Scientist: The target is a CheY-like chemotaxis protein from Rhizobiaceae: MQEQNKTALVLDDEMLIALDVEAMLFDLGFARVTVVPSVSEALDYLSREKPDAAVIDFHVRGKNCEPVAGALRSLGVPTVIHSGTSFDPDYHGTFFADFPWLAKPSSREHLASSLSAAIDQSKLTTD

The starting binder is a nanobody, numbered sequentially along its chain: QVQLQESGGGLVQAGGSLRLSCAASGSISSLSAMGWYRQAPGKQREFVAISLNRLGSYAGSVKGRFTISRDNAKNTVYLQMNSLEPEDTAVYYCNVVQGPIDYWGQGTQVTVSA

Structure prediction before any mutation:
Amino acid sequence: MQEQNKTALVLDDEMLIALDVEAMLFDLGFARVTVVPSVSEALDYLSREKPDAAVIDFHVRGKNCEPVAGALRSLGVPTVIHSGTSFDPDYHGTFFADFPWLAKPSSREHLASSLSAAIDQSKLTTD
Amino acid sequence: QVQLQESGGGLVQAGGSLRLSCAASGSISSLSAMGWYRQAPGKQREFVAISLNRLGSYAGSVKGRFTISRDNAKNTVYLQMNSLEPEDTAVYYCNVVQGPIDYWGQGTQVTVSA
């Protein structure tokens, strides 16, 4: 079980959704959750901090999250893509095939499952 | 504020190489994300590469062919583009993220002929 000092990053420009994810992350034992509404703010956060996990929306303010997802993967941070659409490799691209995909709206149980998968994937990836 | 100037674009044949440079003027942190985006005619600007915390991350379409590097003493980021394809033809934009603010250059044209 996650203990004190675990931190999470949430990237979503829809505040009610972001607060719902934040609340679920607190319920899962994260001690601190940082919510940012844009790709730029997520990248700025990552320039100074490494979270223990991340939940990022695929599209934020008309931009896809690829640069944020790429930075998180390079840092070895377990990451879940949170989207209102199902993953489609022809539409979303094969880059995102390697991330757990969590549909909106999400439950605590589905978030927990997706985070566990992301943790397992980060341990198998050396890049 | 921060001003960005790209250079190094041009015309190259498929299979060739180019090296883009972006010099930042003004005050930027060595921790700021610096990177490259590109925009082909009629398409949205797309991510190419980013340098963050001494790590490079790449769009899937360019991984293995492009390399980003950074010289913090010169506030300059570079993009080495190898094995260029006609589909790489675009205006390439330098980007710096500092705080909540994106800074963008004016762009440099890269044209890859068959």

Where does it sit?

Colleague: Against a mostly helical surface of the target, spanning Ser40 to Ser47 and Glu66 to Leu75, with Lys63 on a loop. All structures and binding effects here are model predictions, and experiments might disagree.

Scientist: The binder's Leu31, in CDR1, rests on the target's Ser47. True or false: Leu31Trp changes predicted binding very little.

Colleague: False; it deteriorates sharply. No reliable bound arrangement emerges, perhaps because the double ring is too bulky here.

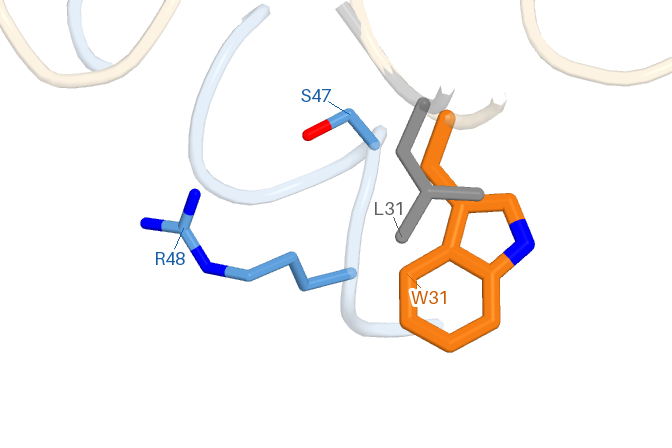
Leu31Trp near the target's Ser47 and Arg48, with the old side chain gray, the new one orange and target residues blue. Throughout, dashed lines are the polar contacts of just the one model drawn; the description keeps to bonds found in a majority of the models.

Scientist: Ser57 in CDR2 hydrogen-bonds to the target's Gly70 backbone, and the backbone of Gly99 in CDR3 to its Asp44. What is your best estimate for Leu31Phe, Ser57Ala and Gly99His together?

Colleague: Much weaker binding, by this estimate. The model cannot place the binder confidently, and no single mutation can be blamed.

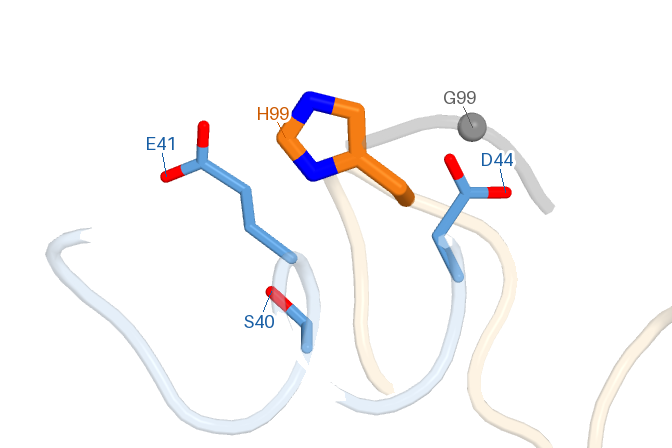
Gly99His beside the target's Ser40, Glu41 and Asp44.

Scientist: Pro100 in CDR3 leans on the target's Glu41. Identify the impact of Pro100Gly.

Colleague: Predicted binding strength increases, making this the best design so far. Gly100 forms a backbone hydrogen bond to the target's Asp44. Removing proline's ring frees a backbone NH and probably lets the loop settle against the helix.

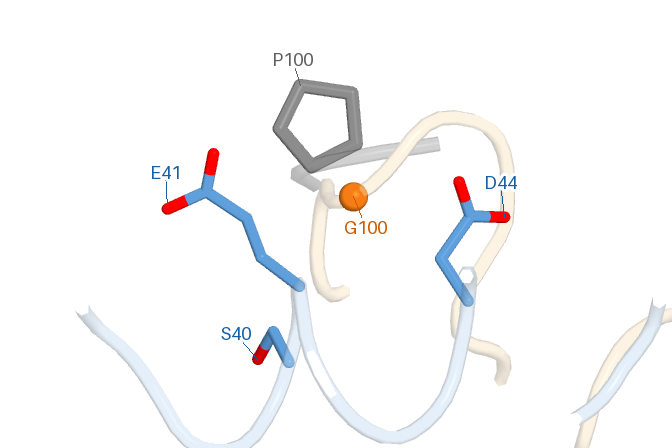
Pro100Gly beside the target's Ser40, Glu41 and Asp44.

Scientist: In CDR2, Leu55 contacts the target's Ser74 and Leu75, and Gly56 grazes Ser74. CDR3's Val97 sits on Ser40 and Leu43. True or false: adding Leu55Ala, Gly56Thr and Val97Ile changes little.

Colleague: False; predicted binding improves greatly, and all three carry forward. Ala55 keeps the Leu75 contact, Thr56's backbone bonds to Ser74, and the longer Ile97 also reaches Asp44. The binder's Leu31 and Ser57 gain hydrogen bonds to Ser47 and Pro67, while its Ile50 and Asn53 lose contacts. The fit may be snugger, but the credit is shared.

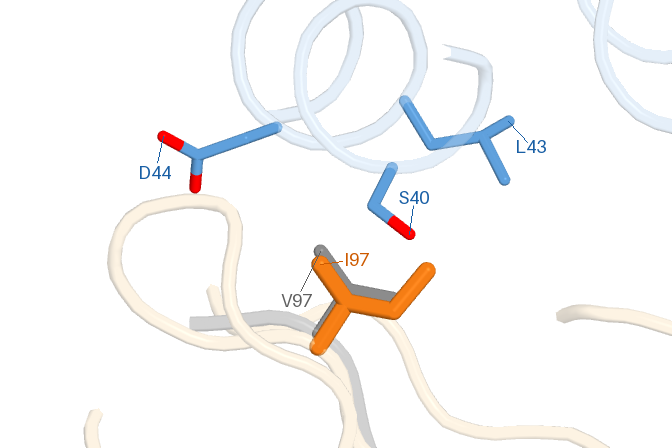
Val97Ile against the target's Ser40, Leu43 and Asp44.

Scientist: Leu31 now bonds to the target's Ser47 through its backbone. Would Leu31Phe alone strengthen, weaken or preserve binding?

Colleague: Preserve it, by this estimate, so leucine stays. Phe31 has no lasting target contact, while the binder's Asp102 gains a salt bridge to the target's Lys63. The Ser47 bond appears dispensable.

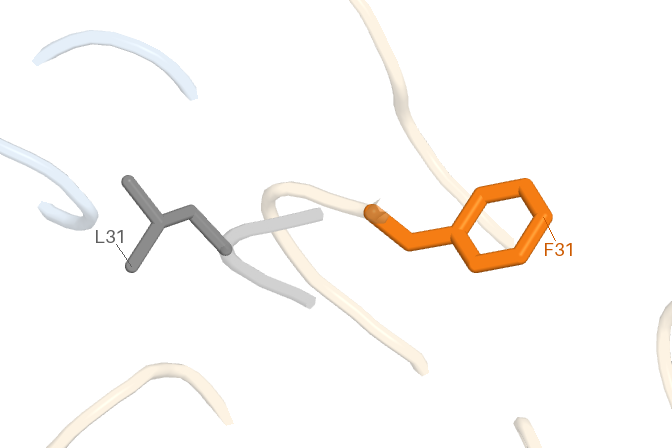
Leu31Phe, with the old binder laid onto the new pose and no target residue close enough to draw.

Scientist: CDR1's Ser29 has no steady contact, CDR2's Leu52 covers the target's Leu43, Leu46 and Ser47, and Ala55 meets Leu75. Identify the impact of Ser29Thr, Leu52Ser and Ala55Ile.

Colleague: Predicted binding strength falls steeply. The binder shifts, losing hydrogen bonds to Ser47 and Pro67. Thr29 stays free and Ile55 adds contact with Ala71, but Ser52 only brushes Ser47. Uncovering the target's leucines plausibly contributes.

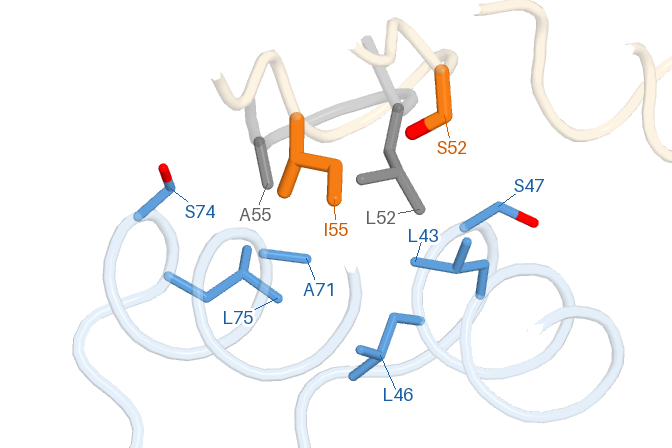
Ala55Ile and Leu52Ser among the target's Leu43, Leu46, Ser47, Ala71 and Leu75.

Scientist: Gly100 now only skims the target's Ser40, Glu41 and Asp44. True or false: Ser29Lys, Leu52Tyr and Gly100Ala together change little.

Colleague: False; predicted binding deteriorates badly, with no dependable docking. Tyrosine may crowd the space leucine filled, though its effect is not isolated.

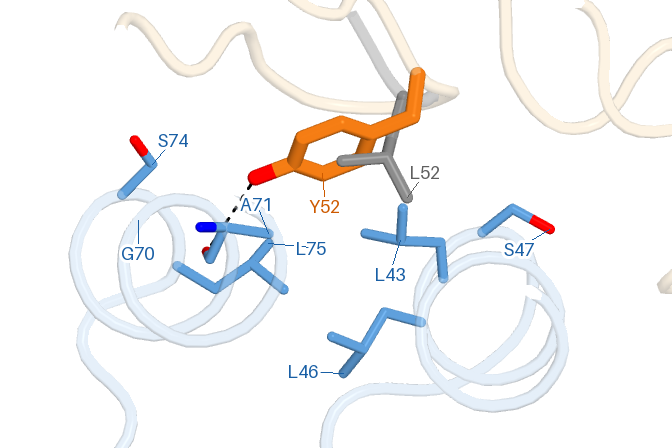
Leu52Tyr near the target's Leu43, Leu46, Ser47 and Leu75.

Scientist: CDR2's Arg54 lightly touches the target's Arg48 to Lys50, Ser74 and Leu75, and CDR3's Asp102 hydrogen-bonds to Ser40. Your estimate for Leu31Tyr, Arg54Tyr and Asp102Thr?

Colleague: Far weaker, by this estimate. Tyr31 retains the backbone bond to Ser47, Tyr54 grazes Leu75, and Thr102 loses the Ser40 bond. Removing an acid near the target's Lys63 may also matter.

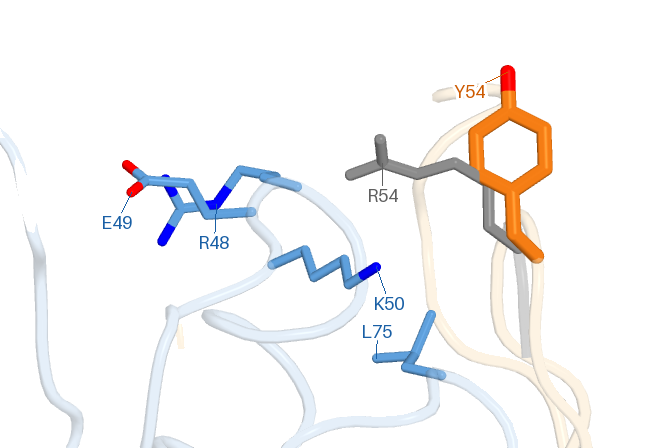
Arg54Tyr near the target's Arg48, Glu49, Lys50 and Leu75.

Scientist: CDR2's Asn53 brushes the target's Ser47, while Ser57 nestles against Pro67, Gly70 and Ala71. Identify the impact of Leu31Val, Asn53Gln and Ser57Lys.

Colleague: Predicted binding strength drops sharply, and no convincing complex forms. One suspect is the long lysine, where serine lay close against the helix.

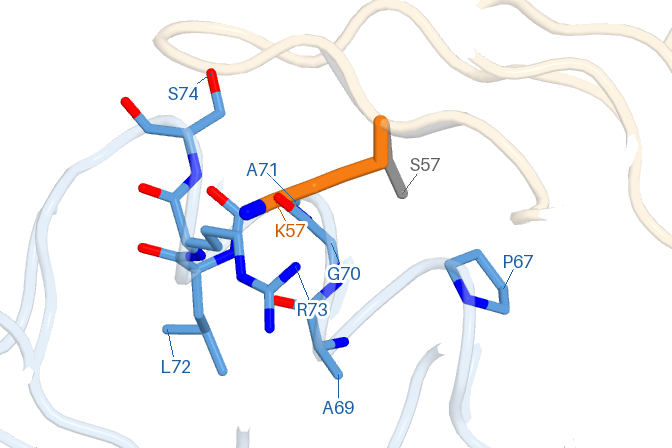
Ser57Lys, laid onto the earlier design's pose, near the target's Pro67, Gly70, Ala71 and Ser74.

Scientist: True or false: Gly100Asn, at that light contact with the target's first site helix, changes little.

Colleague: False; predicted binding deteriorates. Asn100 presses on the target's Glu41, as proline did. A side chain here may hinder the loop's approach.

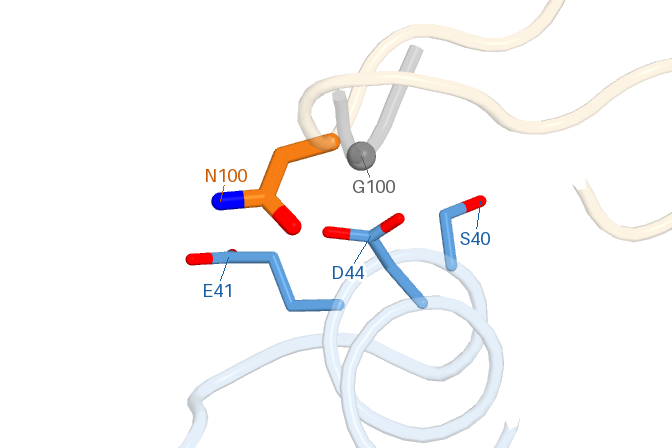
Gly100Asn beside the target's Ser40, Glu41 and Asp44.

Scientist: Arg54Glu reverses a charge loosely touching the target's Arg48 and Lys50. Does it strengthen, weaken or preserve binding?

Colleague: Preserves it, by this estimate, and is not kept. Glu54 merely grazes Ser74 and Leu75 and forms no salt bridge, so charge seems unimportant here.

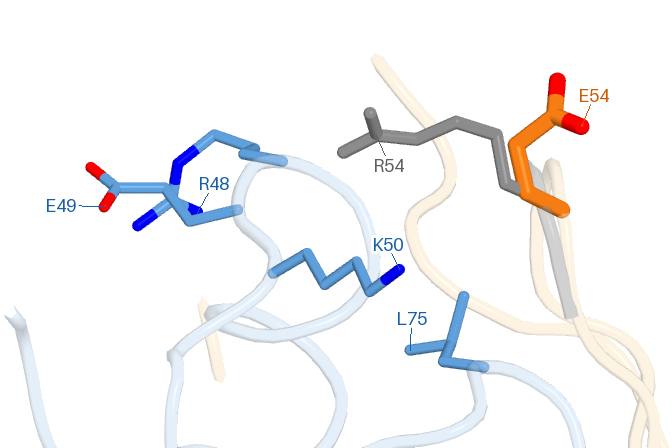
Arg54Glu near the target's Arg48, Glu49, Lys50 and Leu75.

Scientist: CDR2's Tyr58 skims the target's Glu66 and Phe95, Ile97 spans Ser40, Leu43 and Asp44, and Gly99 brushes Asp44. Identify the impact of Tyr58Asp, Ile97Val and Gly99Arg.

Colleague: Predicted binding strength decreases. Arg99 bonds to Asp44 through its backbone, but Val97 no longer reaches that residue, and Ser57 loses its Pro67 bond. Asp58 may also be repelled by Glu66.

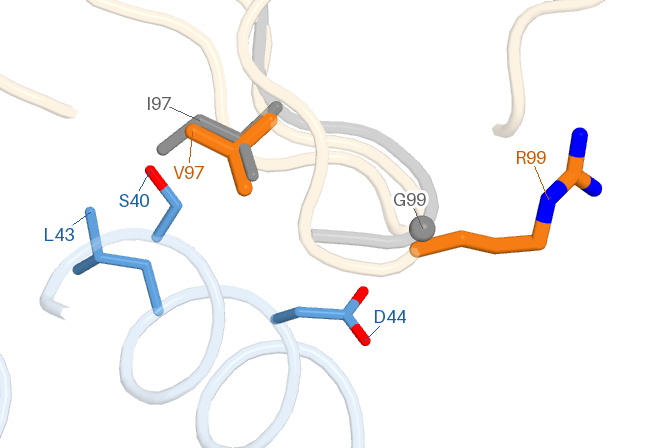
Ile97Val and Gly99Arg near the target's Ser40, Leu43 and Asp44.

Scientist: Arg54 remains loosely engaged, Ser57 bonds to the target's Pro67 backbone, and CDR3's Gln98 grazes Asp44. True or false: Arg54Asn, Ser57Ala and Gln98Arg change little.

Colleague: False; predicted binding improves, giving a new best design so far. Asn54 rests on Leu75 and Ala57 on Gly70, while Arg98 makes no steady contact. The binder's Ser32 now bonds to Asp44 and Gly100's backbone to Ser40, though Leu31 and Asp102 lose hydrogen bonds. The gain may come from this overall resettling.

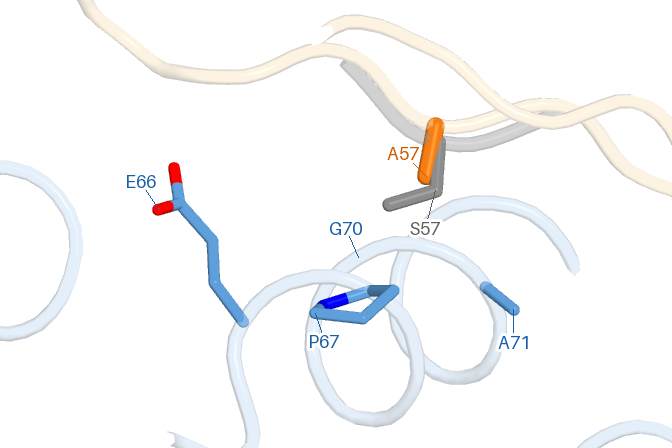
Ser57Ala against the target's Glu66, Pro67, Gly70 and Ala71.

Scientist: With Ala57 lying on the target's Gly70, what is your estimate for Ala57Asn?

Colleague: Much weaker, by this estimate. Asn57 keeps that contact and adds a hydrogen bond to Ser74, but the binder's Ala55 leaves Leu75. The larger side chain probably displaces CDR2, costing more than the bond returns.

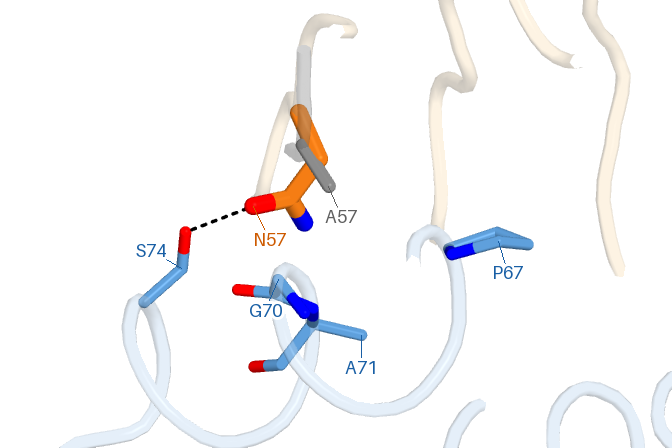
Ala57Asn near the target's Pro67, Gly70, Ala71 and Ser74.

Scientist: Asn54 contacts the target's Leu75, and the backbones of Thr56 and Gly100 bond to Ser74 and Ser40. Identify the impact of Asn54Arg, Thr56Pro and Gly100Ala.

Colleague: Predicted binding strength decreases. Both backbone bonds survive, Arg54 trades Leu75 for a bond to Ser47's backbone, and Ala100 adds contact with Glu41 and Asp44. These contacts do not explain the decline.

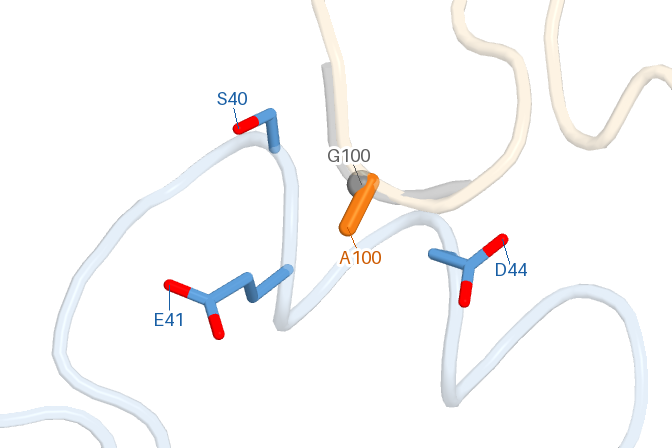
Gly100Ala beside the target's Ser40, Glu41 and Asp44.

Scientist: Gly99 brushes the target's Asp44, Gly100 bonds to Ser40, and Asp102 pairs with Lys63. True or false: Gly99Leu, Gly100Thr and Asp102Thr change little.

Colleague: False; predicted binding deteriorates. Leu99 and Thr100 add backbone bonds to Asp44, but Ser32 loses its hold there and the salt bridge disappears. Those losses may outweigh the additions.

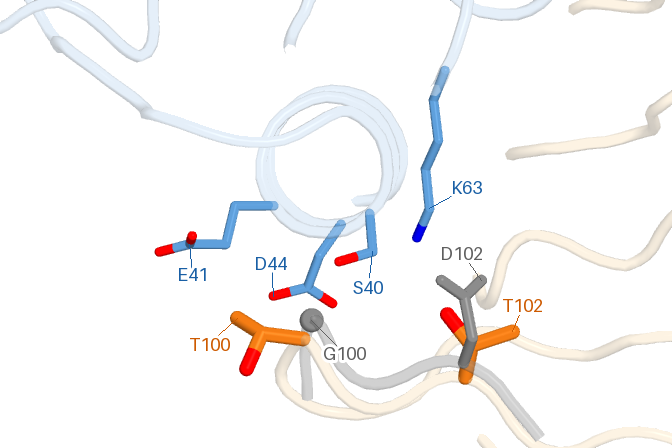
Gly100Thr and Asp102Thr near the target's Ser40, Glu41, Asp44 and Lys63.

Scientist: Leu52 rests on the target's Leu46 and Ser47. Would Leu52Phe strengthen, weaken or preserve binding?

Colleague: Weaken it greatly, by this estimate. Phe52 keeps Leu46 but swaps Ser47 for Ala71 and Leu75. Shape evidently matters here as well as hydrophobicity.

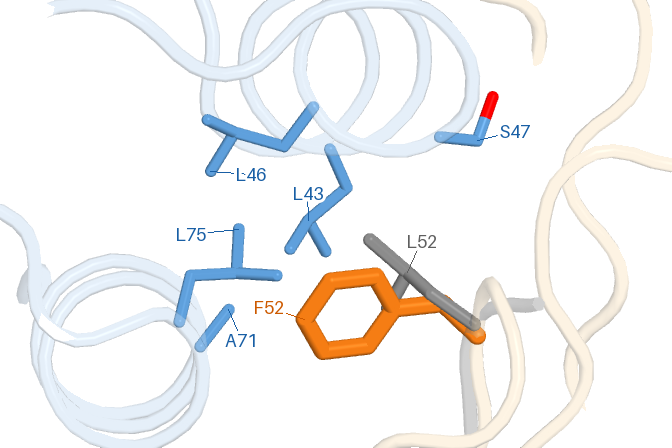
Leu52Phe among the target's Leu43, Leu46, Ser47, Ala71 and Leu75.

Scientist: Which design is best overall?

Colleague: The one carrying Arg54Asn, Leu55Ala, Gly56Thr, Ser57Ala, Val97Ile, Gln98Arg and Pro100Gly. Its modelled interface is confident, and its predicted binding far exceeds the starting nanobody's: QVQLQESGGGLVQAGGSLRLSCAASGSISSLSAMGWYRQAPGKQREFVAISLNNATAYAGSVKGRFTISRDNAKNTVYLQMNSLEPEDTAVYYCNVIRGGIDYWGQGTQVTVSA

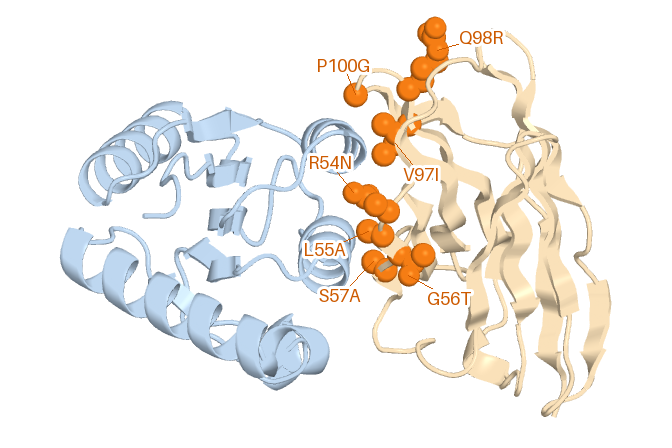
The final complex, target pale blue and binder pale orange, with side chains that differ from the start as orange spheres.

Scientist: What does this target want from a binder?

Colleague: The predictions favor a close fit from modest side chains. CDR2 needs leucine at 52 against the target's Leu46 and Ser47, and something small at 57 against Gly70. Asn54 and Ala55 meet Leu75, and Thr56's backbone holds Ser74, though these mutations only ever help in groups. In the framework, Phe47 and Gly60 engage the target's Glu66.

CDR3 does best with isoleucine at 97 over Ser40 and Leu43, glycine at 100, and aspartate at 102 facing the target's Lys63, while CDR1's Ser32 holds Asp44. The predictions argue against tryptophan at 31, aromatics at 52, larger residues at 57 and side chains at 100, even where they offer extra contacts.